# Nanobody design against a Runella rhodanese-like domain protein

The target was a rhodanese-like domain-containing protein from Runella, and the binder was a nanobody (VHH). Every structure and outcome described here was computed, not measured: they are plausible predictions from a structural model that nobody has verified.

Target sequence: MKNSLFLLGFIFGLGACSSGQKAQTIDAKTFQNLIDTLPDEVVVDVRTGPELVGGVIPQAIHMDYNGPDFEKQIAKLDKNKPVLVYCATGGRSASAGELLLEKGFKKVYNLDGGLNGWRAAGYSTAIVAQ

Starting nanobody: DVQLVESGGGLVQAGGSLRLSCAASGFTFSSSPMYWGRQAPGKGREWVSGIAWDGSLTAYASSVKGRFTISRDNAKNTLYLQMNNLKPEDTALYYCVKEADAGDGDFPDDDDFYYWGQGTQVTVSS

In silico complex, binder last:
């Protein structure tokens, strides 16, 4: 274990390949504060279409992470603007955040606990036709 | 306890119709969005349709849009799926689905966030 120079060098190389970049995971309070304070941010719901009927975070646009068009959809976004991603529980949006960073997005934030955590913290959602 | 009991499945020829029902109990049905999901043999679970608590908004997977209609009767705590023009690819176990309520705690993944019934089998023969 104390081949730490080798392991640090080896881990440092494999860490970049194996774990990838991770979006900053933030709680609902911080997520709402960023929505309120950031200029030109984009809020992205990465759930499936049927899931949206139960409500979305206001201002969210929809890009199904598991859908065939996700990469085409994110390619249309401005990579210099912050992207706030969420899903039902945070798993899909953590993966979406990794892909966004891989594609050159500068500031990517993942909602901890997803929409479940958002509602548990007392924040509202809206019913919006998609 | 949340209980979701699906019924109405069966064997039907391609081009035929079936109507599925889901009897719901153990929660305030009229305040909950509801969904249909399915699992075809050898495949993962797939979202089919969803409906808002009051019926005002519906959504469908592209593979069923125009053929399937979701509806609900809040007075009877019942969810429905009308399936028309059935195809062999619609063969699956069909599930009624409910998401957890906001106060139910932390859910580390989607498997814990959604309640799925036992399912009703739909078999479409060519």
């Amino acid at each position: 274990m104390k081949n730490s120079l080798f392991l640090l060098g080896f881990i440092f190389g494999l860490g970049a390949c194996s774990s990838g970049q991770k979006a900053q995971t933030i709680d609902a309070k911080t997520f709402q504060n960023l929505i309120d304070t950031l200029p030109d941010e984009v809020v992205v719901d990465v759930r499936t279409g049927p899931e949206l009927v139960g409500g979305v975070i206001p201002q969210a646009i929809h890009m199904d992470y598991n859908g065939p068009d996700f990469e085409k959809q994110i390619a249309k976004l401005d990579k210099n603007k912050p992207v706030l991603v969420y899903c039902a529980t945070g798993g899909r949006s953590a993966s979406a955040g990794e892909l966004l960073l891989e594609k050159g997005f500068k500031k990517v934030y993942n909602l901890d606990g997803g929409l479940n955590g958002w509602r548990a913290a007392g924040y509202s959602t809206a019913i919006v036709a998609q | 306890d949340v209980q979701l009991v699906e019924s109405g499945g069966g064997l039907v020829q391609a081009g035929g119709s079936l109507r599925l029902s889901c009897a719901a109990s153990g929660f305030t049905f009229s305040s909950s969005p509801m969904y249909w999901g399915r699992q075809a043999p050898g495949k993962g679970r797939e979202w089919v349709s969803g409906i808002a608590w009051d019926g005002s908004l519906t959504a469908y997977a592209s593979s069923v849009k125009g053929r399937f209609t979701i509806s609900r009767d809040n007075a009877k705590n019942t969810l429905y799926l009308q399936m028309n023009n059935l195809k062999p690819e619609d063969t699956a176990l069909y599930y009624c689905v409910k998401e957890a309520d906001a106060g139910d705690g932390d859910f580390p993944d989607d498997d814990d966030f959604y309640y799925w019934g036992q399912g009703t089998q739909v078999t479409v023969s060519s």

Residues are numbered sequentially along each chain as shown. The site on the target combined helical residues (G49, P50, E51, V53, G54, R92, N116, G117, R119, A120) with loop residues (T48, A88, T89, I127, V128, A129). It was therefore a mixed surface, with greasy patches next to charged and polar groups.

In the starting model, the binder's P33, Y35, W47 and L57 covered the target's stretch from T48 to G54, with L57 also reaching I127 and A129. The CDR3 loop covered the rest. There E99 and D110 formed salt bridges with the target's R119 and R92, D110 also hydrogen-bonded to T89, F107 and F113 supplied aromatic contacts, and Y114 hydrogen-bonded to E51.

Each trial below mutated the parent, meaning the best design so far.

## 1. W53R/D110N

This trial replaced the CDR2 tryptophan W53 with arginine and the CDR3 aspartate D110 with asparagine. The modelled interface deteriorated sharply, so the parent stayed as it was. W53 had made only a slight contact with the target's I127, and R53 made no lasting one. D110 had held R92 through a salt bridge and T89 through a hydrogen bond, and N110 kept neither. Asparagine carries no negative charge to pair with R92, which probably contributed, but the trial could not separate the two mutations.

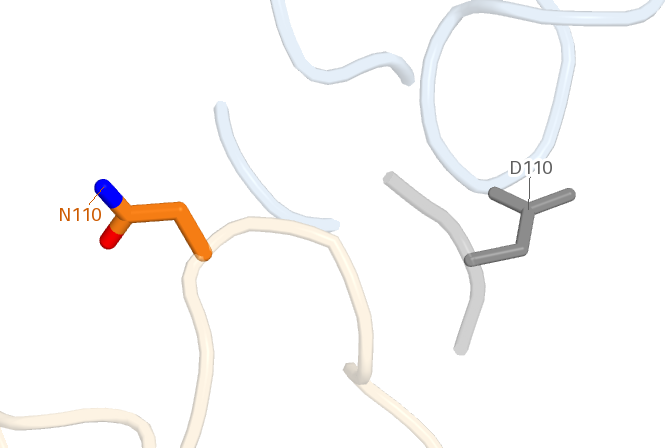
Close-up of D110N, with the old binder laid onto the new pose; no target residue is close enough to be drawn. Dashes in these pictures mark polar contacts in a single prediction; only those that persist from model to model count as bonds in the text.

## 2. D110L

Here D110 alone was changed, to leucine. A large predicted loss followed, and the parent was kept. The model did not settle on a trustworthy binding arrangement, so the new contacts could not be read. What was at stake was clear from the parent: the salt bridge to the target's R92 and the hydrogen bond to T89. Leucine is uncharged and nonpolar and can make neither, which is the likely reason for the loss.

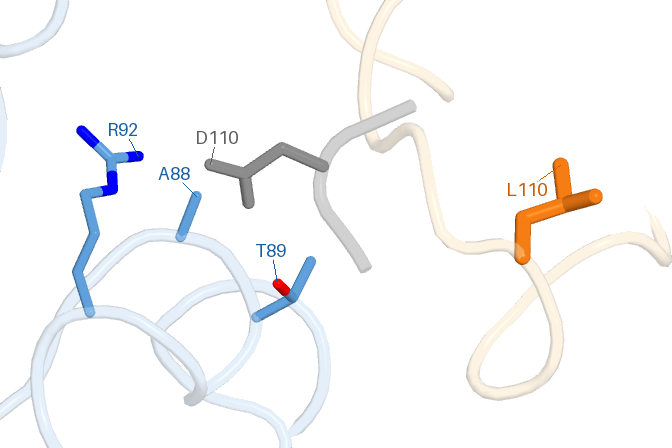
Close-up of D110L, with the variant laid onto the earlier design's pose, near the target's A88, T89 and R92.

## 3. A59P/Y114N

A59, at the end of CDR2, became proline, and Y114, late in CDR3, became asparagine. The modelled interface became much worse, and neither mutation was carried forward. P59 actually sat more firmly against the target's G49, P50 and V53 than A59 had, and P33 gained a contact with V53. Y114, however, had hydrogen-bonded to E51 and packed on A88, and N114 did neither. W47, L57 and F113 each lost a contact as well. The loss of a large aromatic side chain may have outweighed the gains, though the pair was not separated here.

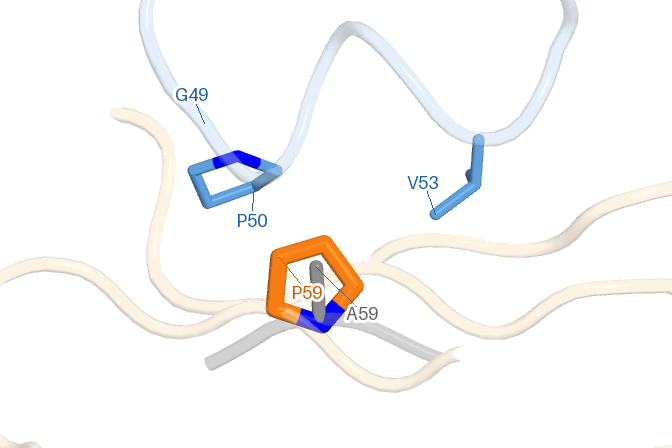
Close-up of A59P, near the target's G49, P50 and V53.

## 4. G50T

The glycine at the start of CDR2, G50, was replaced by threonine. Predicted binding fell heavily, and the parent remained in place. G50 had lain lightly against the target's P50 and V53. With T50 the model gave no pose firm enough to interpret, so the contacts cannot show what failed. One possible reading is that there was little room for a side chain where glycine had none.

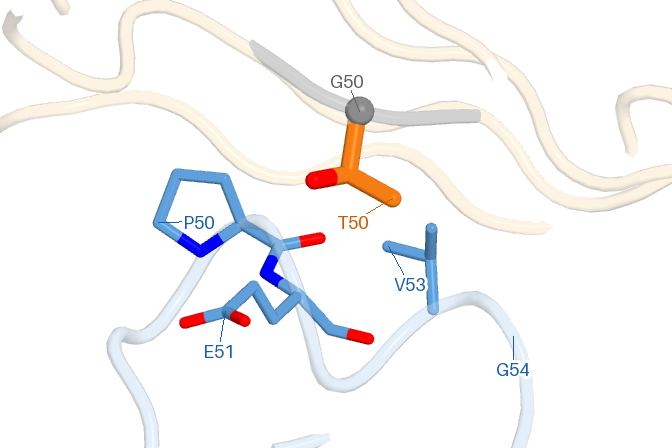
Close-up of G50T, with the variant laid onto the earlier design's pose, near the target's P50, E51, V53 and G54.

## 5. F107M

In the middle of CDR3, F107 was exchanged for methionine. The result was a predicted loss, plain but smaller than those above, and F107 was retained. Both side chains packed on the target's N116, and in the variant the D110 side chain even gained a hydrogen bond to the backbone of T89. The contact list therefore does not explain the drop. Methionine lacks the flat aromatic ring of phenylalanine, which may have made its packing less favorable.

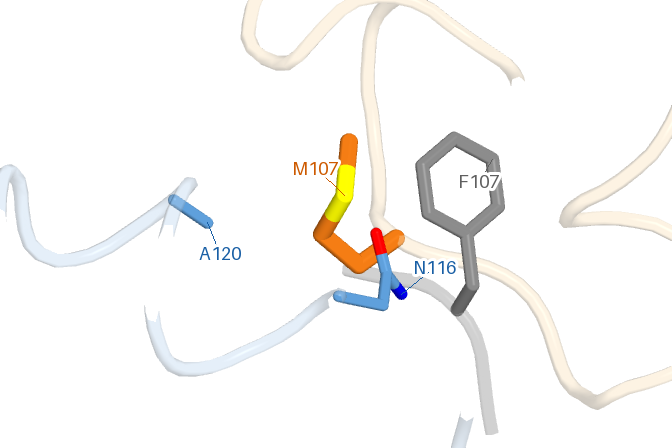
Close-up of F107M, with the old binder laid onto the new pose, near the target's N116 and A120.

## 6. W53Y

This trial returned to CDR2 position 53, this time replacing tryptophan with tyrosine. The modelled interface improved, and Y53 was carried forward in a new parent. W53 had only grazed the target's I127, whereas Y53 packed properly against it. Tyrosine keeps an aromatic face for a greasy neighbor while being smaller than tryptophan, so it may simply have fitted better beside I127.

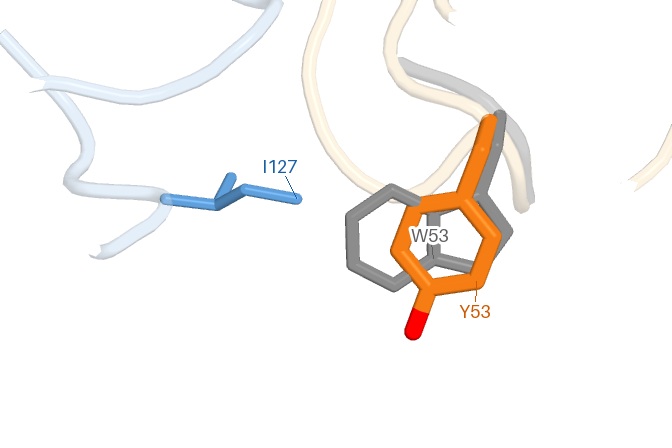
Close-up of W53Y, near the target's I127.

## 7. S56A/D109F

S56 in CDR2 became alanine, and D109 in CDR3 became phenylalanine. Together they brought a large predicted loss, and the parent was unchanged. S56 had touched the target's I127 lightly, and A56 no longer did. F109 made no more of T89 than D109 had, despite its size, and A52 lost its packing on I127. A bulky, greasy ring with little to pack against is a plausible burden, but the two mutations were never tested apart.

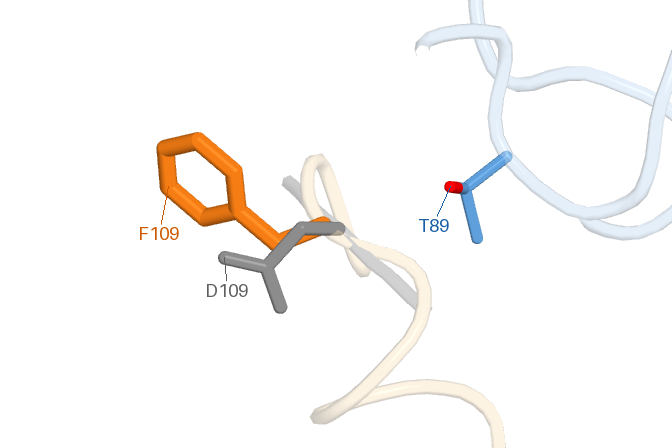
Close-up of D109F, near the target's T89.

## 8. L57Y

L57, at the end of CDR2, was changed to tyrosine. The model predicted much weaker binding, and leucine was kept. L57 had packed on the target's V53, I127 and A129. Y57 still met V53 but shifted to V128 and Q130, while both A52 and Y53 lost their packing on I127. The larger, more polar side chain probably disturbed the small greasy cluster around I127.

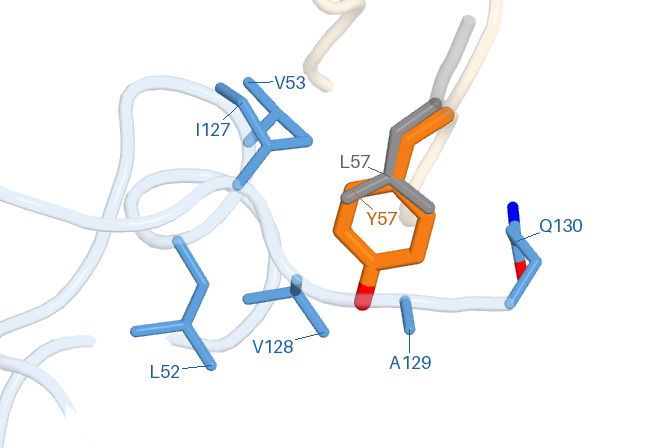
Close-up of L57Y, near the target's L52, V53, I127, V128, A129 and Q130.

## 9. F113Y

In late CDR3, F113 became tyrosine, which amounts to adding one hydroxyl group. This gave a predicted gain, and the parent now carried Y113 alongside Y53. The packing partners were the same before and after: the target's A88, T89 and N116. As the ring was retained, the benefit may have come from the hydroxyl, which suits a partly polar neighborhood better than a bare phenylalanine edge.

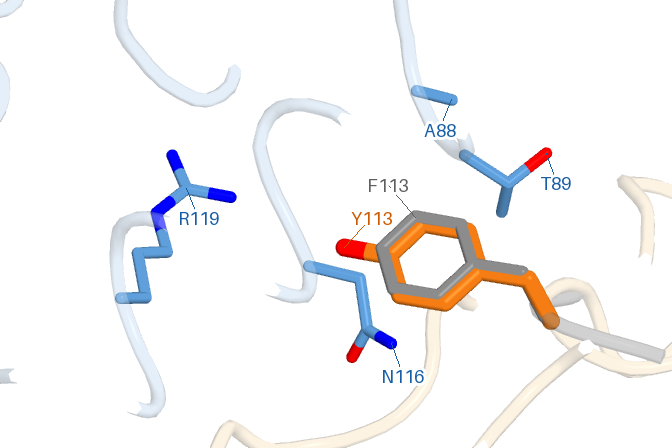
Close-up of F113Y, near the target's A88, T89, N116 and R119.

## 10. L57P/E99A

L57 was changed again, now to proline, together with E99 to alanine at the start of CDR3. The modelled interface suffered a large setback, and the parent stood. P57 kept contact with the target's I127 and A129 but lost V53, and Y53 came away from I127. A59 gained a contact with Q130. Meanwhile A99 could not replace the salt bridge that E99 had formed with R119. Losing that charge pair probably hurt, but its share cannot be told from that of L57P.

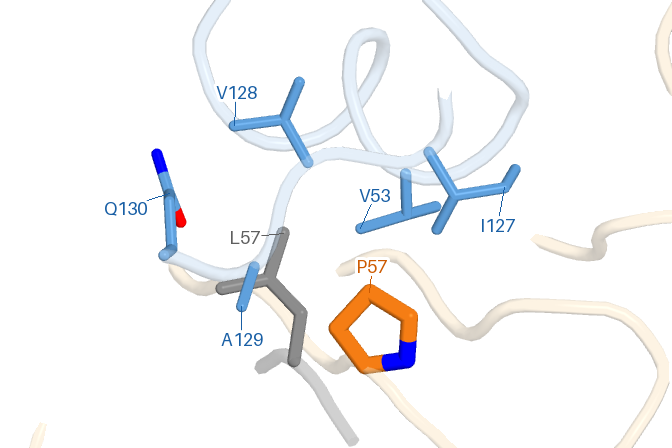
Close-up of L57P, near the target's V53, I127, V128, A129 and Q130.

## 11. G105Q

The CDR3 glycine G105 was replaced by glutamine. Predicted binding dropped a long way, and glycine stayed. Before and after, residue 105 made only a faint contact with the target's N116, and no other contact changed notably. The contacts leave the size of this loss unexplained; a long side chain may have been hard to accommodate at this point in the loop.

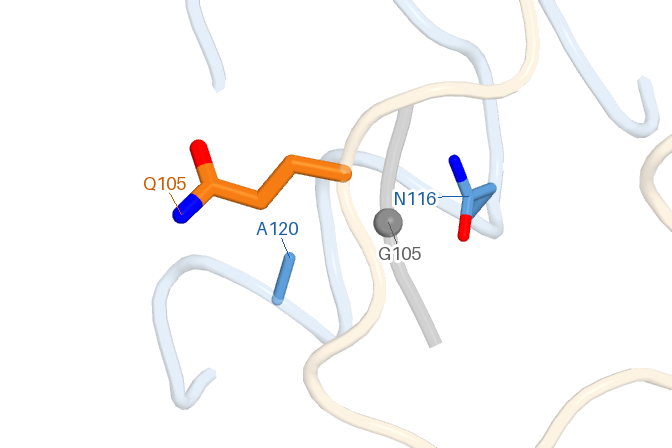
Close-up of G105Q, near the target's N116 and A120.

## 12. D106L/D109S

Two CDR3 aspartates were changed at once: D106 to leucine and D109 to serine. The modelled interface improved, and both mutations entered the parent. D106 had no steady partner on the target, while L106 packed on N116. The backbones of G105 and F107 also gained hydrogen bonds to N116. S109 touched T89 as lightly as D109 had. Exchanging an unpaired charge for a greasy side chain at 106 looks the likelier source of the gain, though the two were not tested separately.

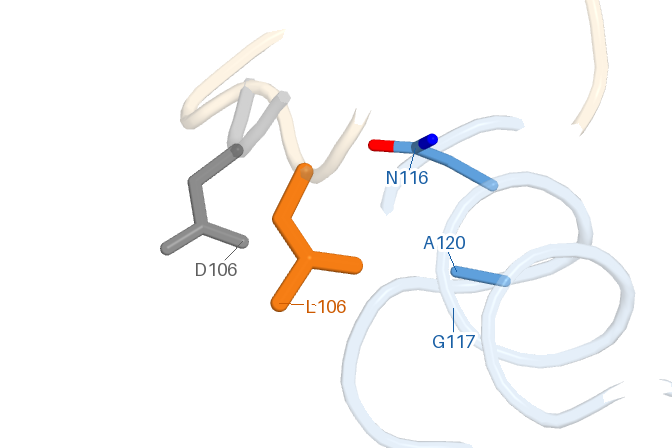
Close-up of D106L, near the target's N116, G117 and A120.

## 13. Y114N

Y114N was now tried on its own, in the updated parent. It brought a large predicted loss, and Y114 was kept. The tyrosine had hydrogen-bonded to the target's E51 and packed on E51 and A88, and N114 made no steady contact. W47 gained a hydrogen bond to E51 and P108 packed on G117, but A52, Y53 and L57 all lost I127. Asparagine is smaller and has no aromatic ring, so it probably could not fill the tyrosine's place.

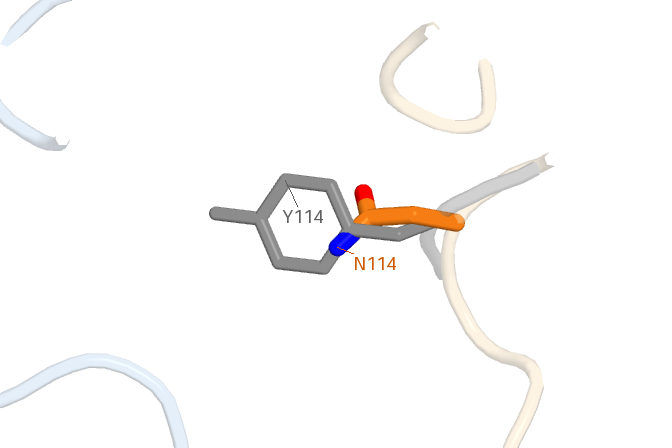
Close-up of Y114N, with the old binder laid onto the new pose; no target residue is close enough to be drawn.

## 14. S56N

S56 in CDR2 was replaced by asparagine. The prediction was essentially unchanged, and the parent kept its serine. S56 had only brushed the target's I127, and N56 lost even that. Since so little contact was there to lose, a neutral result is unsurprising.

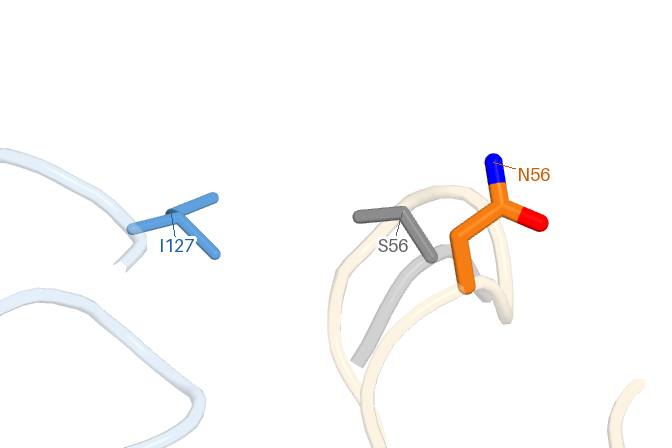
Close-up of S56N, near the target's I127.

## 15. Y35W/A52Y

Y35 in CDR1 became tryptophan, and A52 in CDR2 became tyrosine. The outcome was a predicted loss, clear but not among the largest, and the parent was retained. Both new side chains made more contacts themselves. W35 added the target's G54 and a hydrogen bond to the backbone of P50, and Y52 added V53. Yet Y53 lost I127, and L57 lost both I127 and A129. The extra bulk may have displaced these neighbors, but the trial does not show which mutation was responsible.

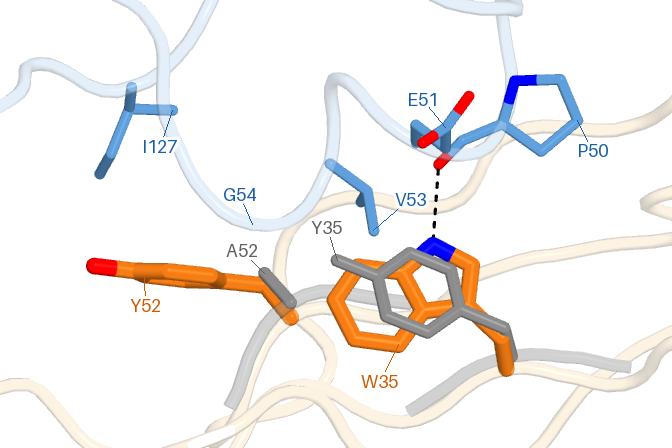
Close-up of Y35W and A52Y, near the target's P50, E51, V53, G54 and I127.

## The final design

The best design was the parent left standing after trial 15. It differed from the start by W53Y, F113Y, D106L and D109S, and its predicted gain over the start was large.

Final nanobody: DVQLVESGGGLVQAGGSLRLSCAASGFTFSSSPMYWGRQAPGKGREWVSGIAYDGSLTAYASSVKGRFTISRDNAKNTLYLQMNNLKPEDTALYYCVKEADAGDGLFPSDDDYYYWGQGTQVTVSS

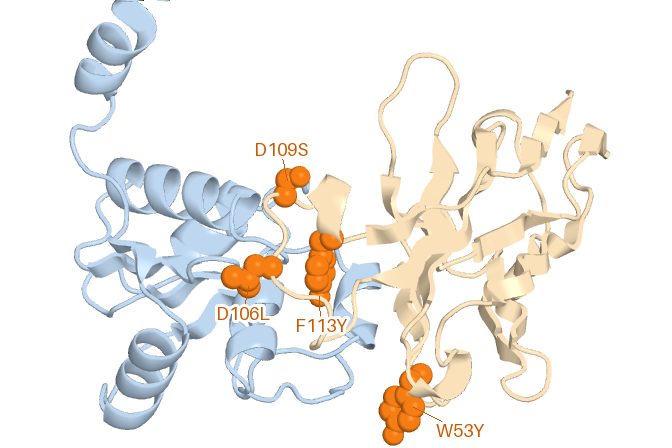
The whole final complex, with the target in pale blue, the binder in pale orange and the side chains that differ from the start as orange spheres.

## What this target wants from a binder

The predictions favor a negative charge at 110, facing the target's R92 and T89: leucine alone failed there, and asparagine failed alongside W53R. E99 probably plays a similar role opposite R119, although its removal was tested only together with L57P.

Around I127, they favor a compact greasy cluster: leucine at 57, tyrosine rather than tryptophan at 53, and small A52 beside them. Tyrosine at 57 was costly. The cases against proline at 57 and tyrosine at 52 are weaker, because each came with a second mutation.

Aromatic side chains suit much of CDR3. Tyrosine was preferred to phenylalanine at 113, where the final model also shows a hydrogen bond to R119. Y114 should stay to engage E51 and A88, and phenylalanine was preferred to methionine at 107. Near N116, leucine at 106 looks useful, with the caveat that it arrived together with D109S.

The predictions advise against adding side chains at G50 and G105. Position 56 matters little, at least between serine and asparagine. More broadly, a new contact was not enough when it cost established ones: several variants gained contacts and were still predicted to bind less well.